Scientist: The starting design is a nanobody against a putative Xre family DNA-binding protein from Gammaproteobacteria.

The target is: MKTTAFGRYLRKLRIDKGMILKDLADALGVSSAYLSALELGKKNISDEVVNQIIGLYGLNANEANELRDAATVSQPVVKFDLKNANSQERELVAVFARKYQEMSPEKKEKLMDFLEG

The nanobody is: QVQLVESGGGLVQTGGSLRLSCAASGRTGSIRIMGWFRQAPGKEREFVSSISRIRGRTFYANSVKGRFTISRDNAKNTVYLQMNSLKAEDTAVYYCAAMRYALSRGTSEFLYDYWGQGTQVTVSS

Modelled complex:
Amino acid sequence: MKTTAFGRYLRKLRIDKGMILKDLADALGVSSAYLSALELGKKNISDEVVNQIIGLYGLNANEANELRDAATVSQPVVKFDLKNANSQERELVAVFARKYQEMSPEKKEKLMDFLEG
Amino acid sequence: QVQLVESGGGLVQTGGSLRLSCAASGRTGSIRIMGWFRQAPGKEREFVSSISRIRGRTFYANSVKGRFTISRDNAKNTVYLQMNSLKAEDTAVYYCAAMRYALSRGTSEFLYDYWGQGTQVTVSS
């Protein structure tokens, strides 16, 4: 079964603390099904839930940043607010949204190289 | 699929230096961050240092700042860990690891996709 970065990180945290999925869900005040959906990247991961996990497990600053980064790359939806974008920028985003799944792994890697540089 | 091979471990006296190397092979274009972790007997594996492939941003565990330096040679797909002023506490198996995610400091082992088999570093009095 394919998991997200957030799901892998969270599962390791709860296992290290001797907690099963239900234990963590109860501590967060959510259902086990909802928490499972977060771990699988099927539901948006709110800042509030991330902050609750940080507090619950007493994560230090590095661990908290790592959890936030994992949540960022595990969201099922990314939204662009384009109201201040010019026409070329709007087209860029639209073309990317249509094309990204069909890009080869090599093209995706080169694009990431470009964006990071 | 990426393979990581560490080298450069060994026995060194307190105050000495060693340089570790980690050569990556396979589909290395997917790598965004490479890091070093270490595990002493009976202890959990801990973060040592990381470096991003493109921008070369570096992060260090507090216990090694000022003594260890991570660097990279992208043409050789190799990262290095220069370890100076070594202490007995630095004795451990050192693991190289690689991550496909760019939006990370690289401090959590849980986000690393690929791992080397490790190289032993022993610091004697």
């Amino acid at each position: 079964m394919k998991t997200t970065a957030f799901g892998r990180y969270l599962r390791k945290l709860r296992i290290d603390k001797g907690m099963i999925l239900k234990d963590l869900a109860d501590a967060l005040g959510v259902s086990s099904a909802y928490l499972s959906a977060l771990e699988l990247g099927k539901k948006n991961i709110s800042d509030e839930v991330v902050n609750q996990i940080i507090g619950l497990y007493g994560l230090n600053a590095n661990e908290a940043n790592e959890l936030r980064d994992a949540a960022t790359v595990s969201q099922p939806v990314v939204k662009f607010d384009l109201k201040n974008a010019n026409s070329q920028e709007r087209e860029l985003v639209a073309v990317f949204a249509r094309k990204y799944q069909e890009m080869s792994p090599e093209k995706k890697e080169k694009l990431m190289d470009f964006l990071e540089g | 699929q990426v393979q990581l091979v560490e080298s450069g471990g060994g026995l060194v006296q307190t105050g000495g230096s060693l340089r570790l190397s980690c050569a990556a092979s396979g589909r290395t274009g997917s790598i965004r961050i490479m890091g070093w972790f270490r595990q002493a007997p009976g202890k959990e594996r801990e973060f040592v240092s990381s470096i991003s492939r493109i921008r070369g941003r570096t992060f260090y565990a507090n216990s090694v700042k000022g003594r260890f330096t991570i660097s990279r040679d992208n043409a050789k797909n190799t990262v290095y860990l220069q370890m100076n002023s070594l202490k007995a506490e630095d004795t451990a198996v050192y693991y190289c690891a690689a991550m496909r995610y760019a939006l990370s400091r690289g401090t959590s082992e849980f986000l690393y996709d690929y791992w080397g088999q490790g190289t032993q570093v022993t610091v004697s009095s």

How does it sit?

Colleague: It lies across a mostly helical surface. Numbering each chain sequentially, with no antibody scheme, binder R27 and R32 in CDR1 and R53 in CDR2 form salt bridges with an acidic patch of target E109, D113 and E116. In CDR3, Y101 rests against target A5 and V73, F110 against target Y9 and K12, and L111 against target A5 and A70. All the structures and binding effects here are computed, not measured, and may be mistaken.

Scientist: True or false: L103->Y/T107->G/D113->T makes the nanobody a weaker binder.

Colleague: False; its predicted binding barely shifts. Binder positions 103 and 107 only graze the target either way, and position 113 loses a faint contact with target R8. New hydrogen bonds reach target D69 and a salt bridge reaches K12, while binder L111 leaves target A70. The starting design remains the parent sequence, on which the next variant is built.

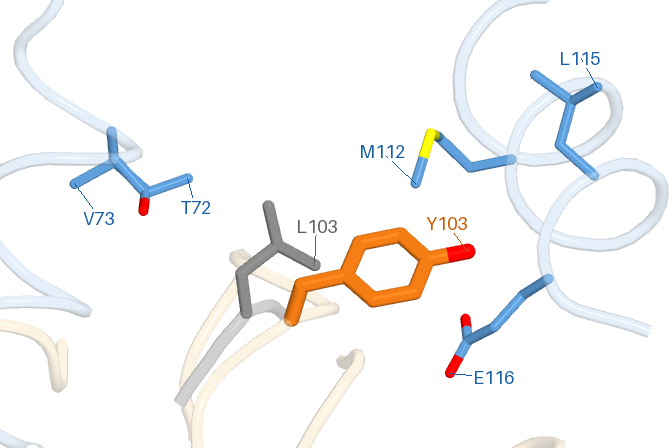
Binder L103->Y, with the old side chain gray, the new one orange, and target T72, V73, M112, L115 and E116 blue. Dashes in these pictures mark polar contacts in a single prediction; the description keeps to bonds found in a majority of the models.

Scientist: Suppose someone swaps in F110->Y. Is that an upgrade?

Colleague: No, more of a wash in the predictions. Tyrosine keeps the ring against target Y9 and K12, extends to L13 and D16, and hydrogen-bonds to D16. However, binder R100 comes close to the equally positive target R8, and binder L111 loses target A70, which may offset the gains. The change is not kept.

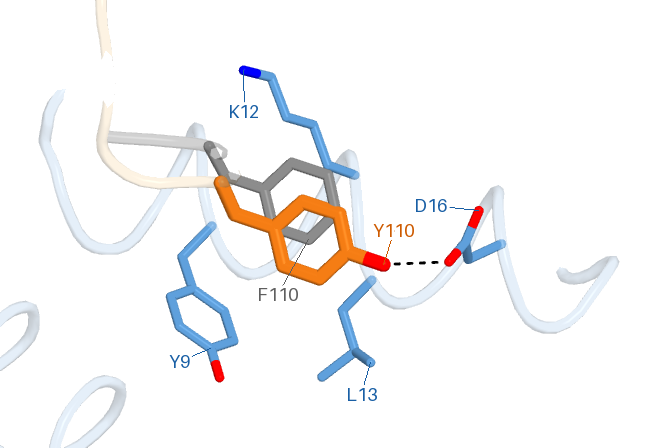
Binder F110->Y beside target Y9, K12, L13 and D16.

Scientist: What's G29->V likely to do to binding?

Colleague: Likely diminish it greatly. Binder G29 only brushes target E109, and the variant has no reliable modelled placement to inspect. Perhaps CDR1 needs glycine's small size or backbone freedom, so the branched valine distorts it. Glycine stays.

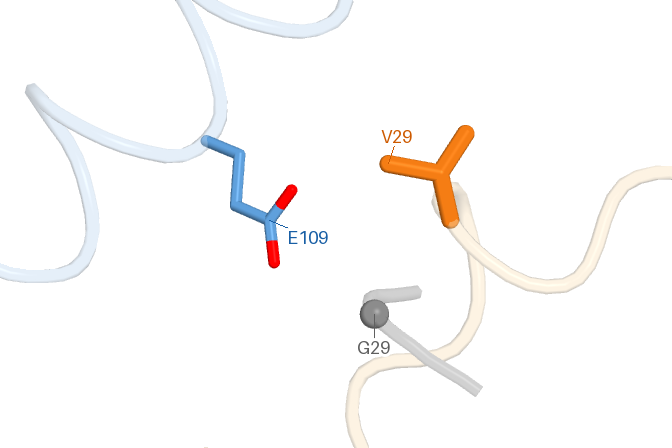
Binder G29->V near target E109.

Scientist: True or false: R27->Y weakens binding.

Colleague: True, it is predicted to weaken. Tyrosine cannot replace the arginine's salt bridge to target E109, a plausible cause, though where this variant sits is uncertain. Arginine stays.

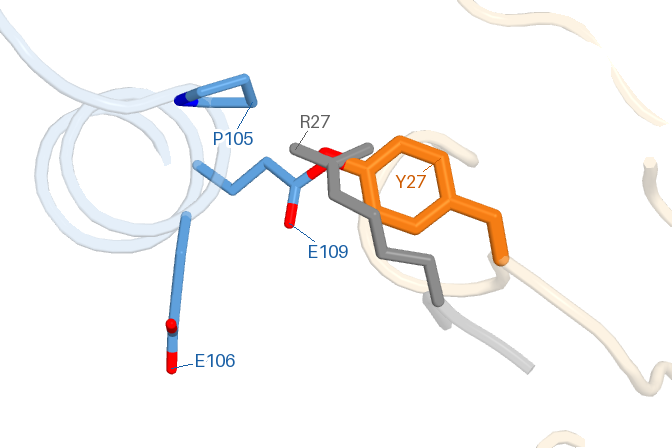
Binder R27->Y with target P105, E106 and E109.

Scientist: Would S104->Y be an upgrade?

Colleague: No, a predicted downgrade. Serine hardly meets target D69, whereas tyrosine lies against D69 and V73. The added contact doesn't explain the loss, although a bulky ring might strain the loop. The parent sequence stands.

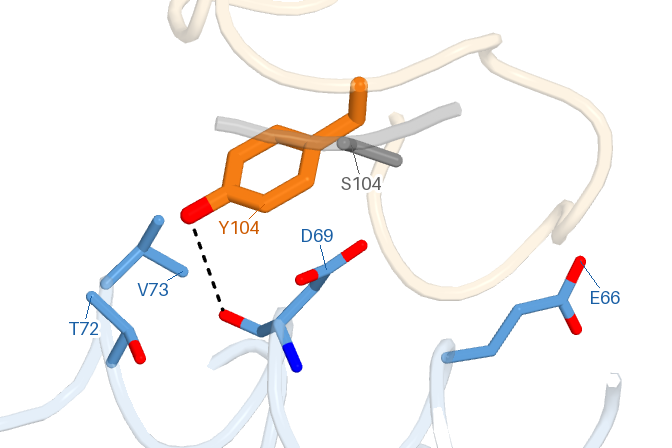
Binder S104->Y with target E66, D69, T72 and V73.

Scientist: What's I54->S/T107->Y/L111->R likely to do?

Colleague: Likely enhance binding, and this becomes the parent sequence. Where leucine touches target A5 and A70, binder R111 lies along target Y9, E66 and A70, pairing with E66's charge and hydrogen-bonding to its backbone. Binder Y107 turns glancing contacts with target N62 and E66 into packing, and its backbone bonds to E66. Binder S54 gives up packing against target D113 but bonds to the backbone of target E116. Better engagement of the acidic E66 may be the reason, but no single change can take the credit.

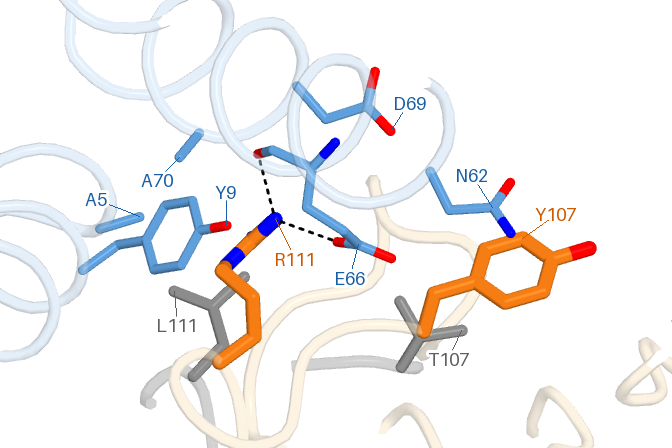
Binder L111->R/T107->Y among target A5, Y9, N62, E66, D69 and A70.

Scientist: True or false: R105->Q makes it a weaker binder.

Colleague: False, it becomes a stronger binder in the predictions, and the change is carried forward. Both residues bond to target E66 through their backbone, and binder F110 loses a backbone hydrogen bond to target K12, so the contacts leave the gain unexplained.

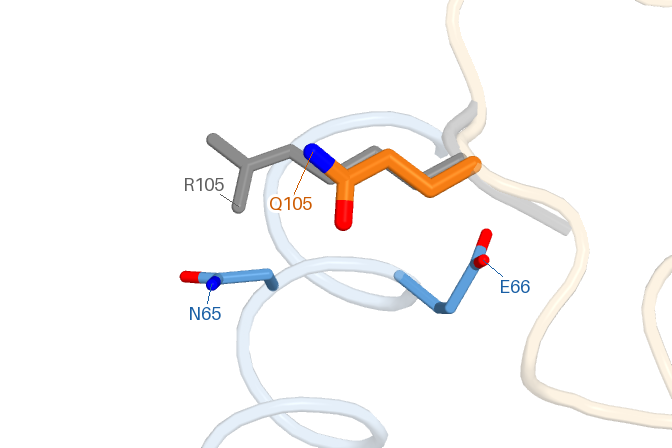
Binder R105->Q beside target N65 and E66.

Scientist: Suppose someone swaps in R111->K. An upgrade?

Colleague: No, a large predicted downgrade, so arginine stays. Lysine keeps the salt bridge and hydrogen bond to target E66 but loses target Y9. Nearby, binder F110 comes away from target L13 and D16, and binder Y112 loses its backbone bond to target K12. Charge alone seems insufficient; arginine's broad, flat tip may help seat this stretch of CDR3.

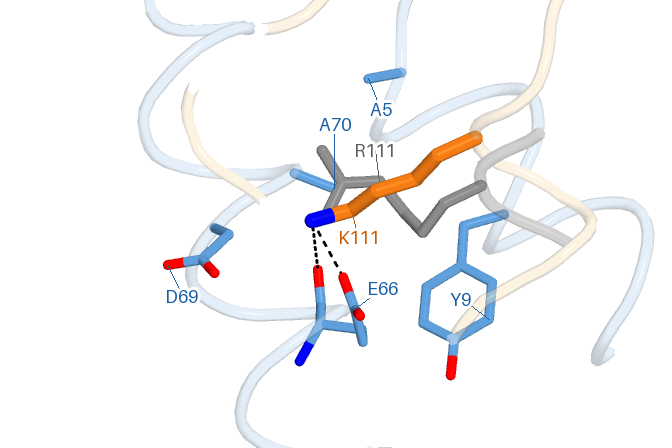
Binder R111->K with target A5, Y9, E66, D69 and A70.

Scientist: What's G29->A/S54->F/Y101->H likely to do?

Colleague: Likely diminish binding sharply, and none is kept. Binder A29 still just skims target E109. Binder F54 rests on target D113 without serine's hydrogen bond to E116, and binder H101 keeps target A5 but loses the hydrogen bond to R8. The salt bridges from binder R27 and R53 also disappear. Losing these polar links probably matters, but the blame cannot be divided.

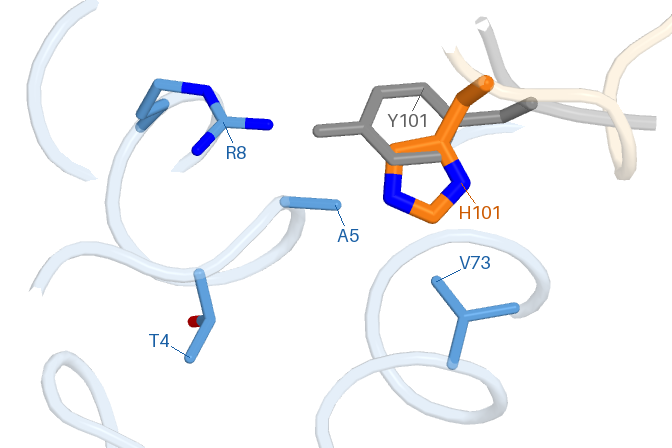
Binder Y101->H with target T4, A5, R8 and V73.

Scientist: True or false: G29->Y/S30->K/G106->H weakens binding.

Colleague: True, predicted binding is much weaker, and the variant is dropped. In the parent sequence, binder G29 and S30 lightly touch target E109, and the backbone of binder G106 bonds to target E66. The variant cannot be placed with confidence. Replacing both glycines with bulky residues might disturb the loops' shapes.

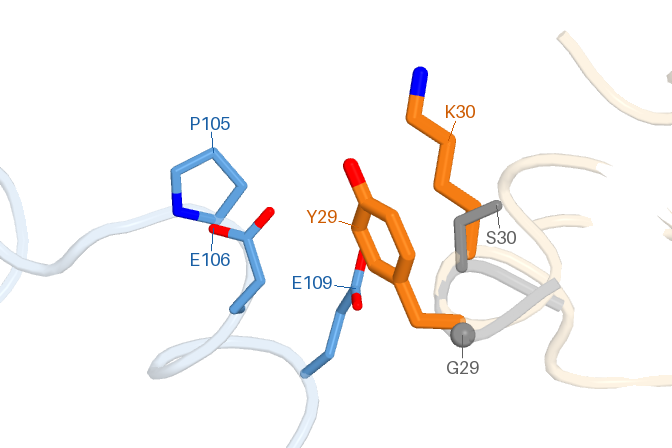
Binder G29->Y/S30->K, laid onto the parent sequence's pose, near target P105, E106 and E109.

Scientist: Suppose F110->Y goes into the current parent sequence. Is that an upgrade?

Colleague: Yes, a predicted upgrade, and it is kept. Phenylalanine already covers target Y9, K12, L13 and D16, and tyrosine's hydroxyl adds a hydrogen bond to D16. Binder S108 also gains a bond to target Y9, and binder R55 to the backbone of target E116. The same change is neutral in the starting design, so the intervening changes may position the ring to benefit.

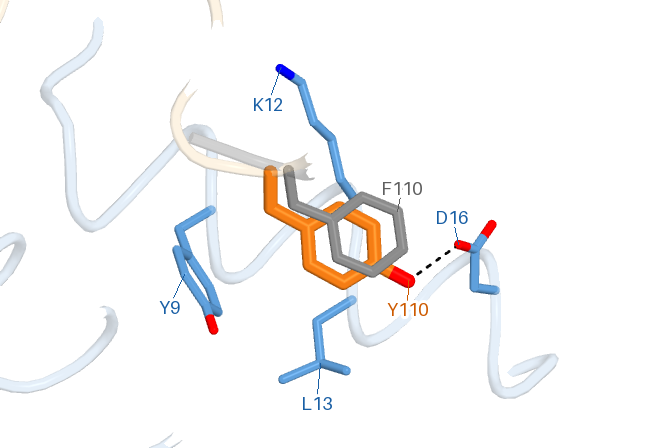
Binder F110->Y against target Y9, K12, L13 and D16.

Scientist: What's S54->T likely to do?

Colleague: Likely nothing much. Threonine preserves serine's hydrogen bond and packing with target E116, and its added contact with target D113 brings no evident benefit. Serine stays.

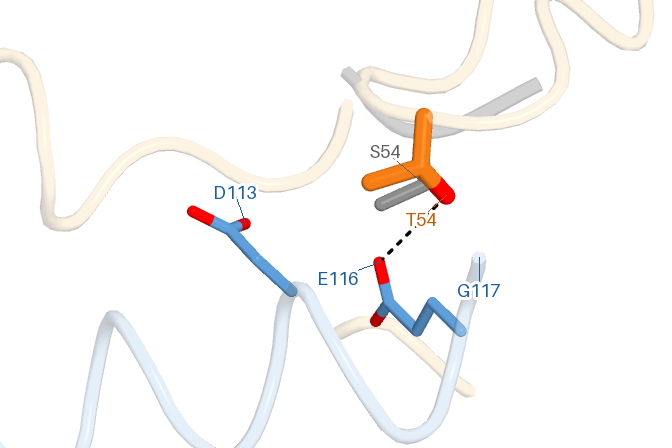
Binder S54->T beside target D113, E116 and G117.

Scientist: True or false: R32->K/A102->L/Y107->F makes it a weaker binder.

Colleague: False; computed binding hardly moves. Binder K32 keeps the salt bridge to target D113, loses the one to E116, and bonds to E109's backbone. Binder L102 adds target M112 to alanine's contact with E116. Binder F107 holds target N62 and E66 as tyrosine does, suggesting that hydroxyl is dispensable. Gains and losses may cancel, and the parent sequence is unchanged.

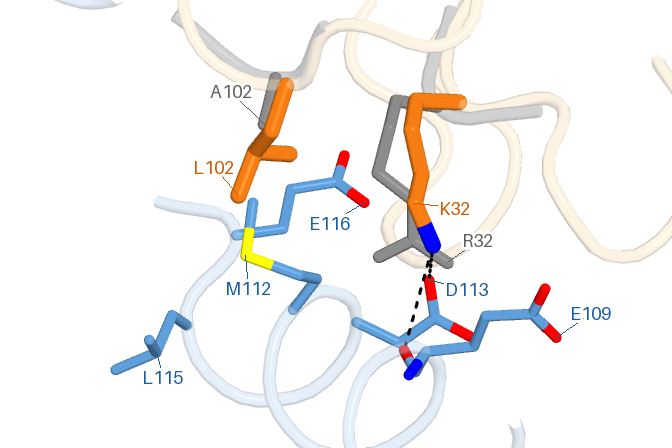
Binder R32->K/A102->L with target E109, M112, D113, L115 and E116.

Scientist: Would swapping in R100->P/Y101->E be an upgrade?

Colleague: Yes, an expected upgrade, and both are carried forward. Proline removes a positive charge from beside target R8 and only grazes it. Glutamate replaces tyrosine's hydrogen bond to R8 with a salt bridge, keeping target A5 while giving up V73. The binder's own D113 also gains packing against target R8 and a salt bridge to K12. Trading repulsion for attraction is a plausible explanation, though neither change appears alone.

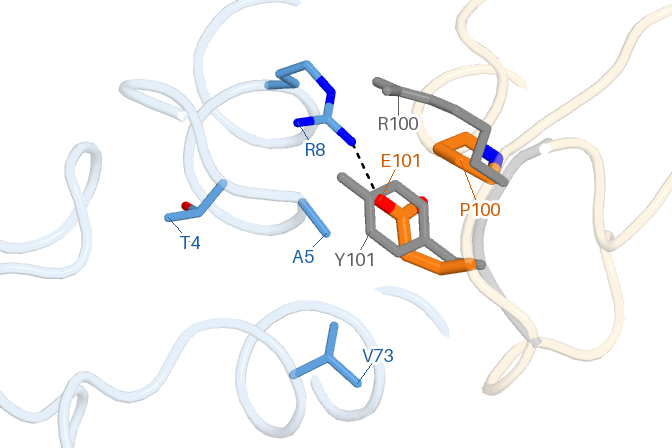
Binder R100->P/Y101->E with target T4, A5, R8 and V73.

Scientist: What's S104->T/R111->W likely to do?

Colleague: Likely diminish binding a great deal, so neither is kept. Binder T104 loses serine's hydrogen bond to target E66. Binder W111 still covers target Y9 and A70 and hydrogen-bonds to E66, but cannot form arginine's salt bridge. Binder Q105 loses its backbone bond to E66, and binder L103 leaves target D69 and T72. Together the changes seem to loosen the network around E66.

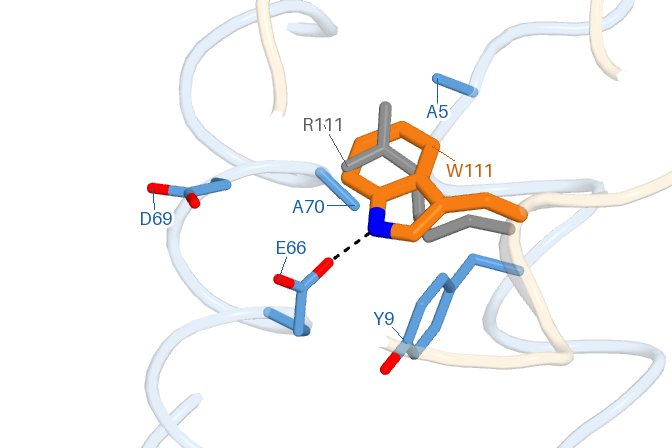
Binder R111->W among target A5, Y9, E66, D69 and A70.

Scientist: True or false: Y110->H weakens binding.

Colleague: True, modelled binding is weaker. Histidine touches the same target residues and keeps the backbone bond to K12, but loses the hydrogen bond to D16, probably because it is too short. Binder R55 also loses contact with target G117. Tyrosine stays.

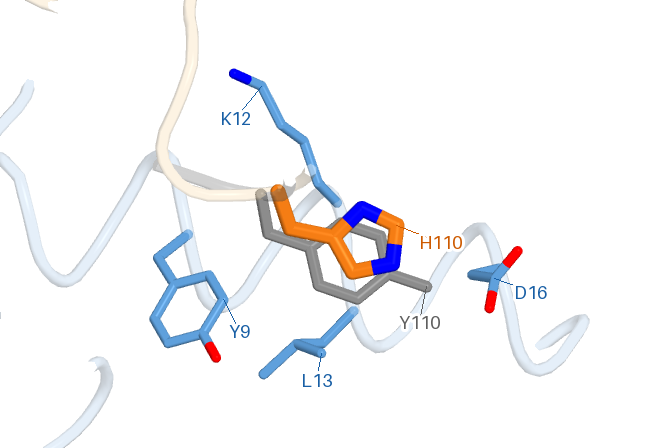
Binder Y110->H beside target Y9, K12, L13 and D16.

Scientist: Which design comes out best overall?

Colleague: The one carrying I54->S/R100->P/Y101->E/R105->Q/T107->Y/F110->Y/L111->R. It is predicted to bind far better than the start, with a confidently modelled interface.

Its sequence is: QVQLVESGGGLVQTGGSLRLSCAASGRTGSIRIMGWFRQAPGKEREFVSSISRSRGRTFYANSVKGRFTISRDNAKNTVYLQMNSLKAEDTAVYYCAAMPEALSQGYSEYRYDYWGQGTQVTVSS

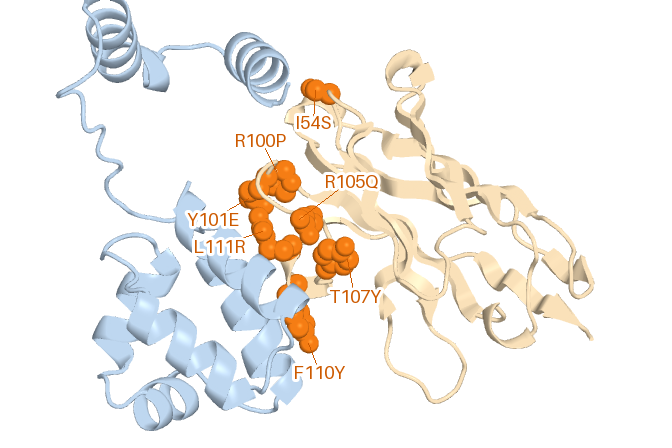
The whole final complex, with the target pale blue, the binder pale orange, and side chains that differ from the start as orange spheres.

Scientist: So what does this target want from a binder?

Colleague: The predictions favor matching its charges patch by patch. Target E66 suits an arginine at binder 111 that also lies against target Y9, supported by hydrogen bonds from binder 104 to 107 and an aromatic ring at 107. In that setting, tyrosine at binder 110 covers target Y9, K12 and L13 and reaches D16. Near the positive target R8, they favor uncharged proline at binder 100 together with glutamate at 101. The acidic patch of target E109, D113 and E116 suits positive residues at binder 27, 32 and 53, with a small hydroxyl side chain at 54. Glutamine is preferred to arginine at binder 105, for unclear reasons.

On the binder, the predictions argue against lysine at 111, histidine at 110, and tyrosine at 27 or 104. They also favor keeping G29, since every variant replacing it fares much worse, though only valine appears alone. Extra bulk is no dependable gain here; the favored designs combine packing with well-placed charges and hydrogen bonds.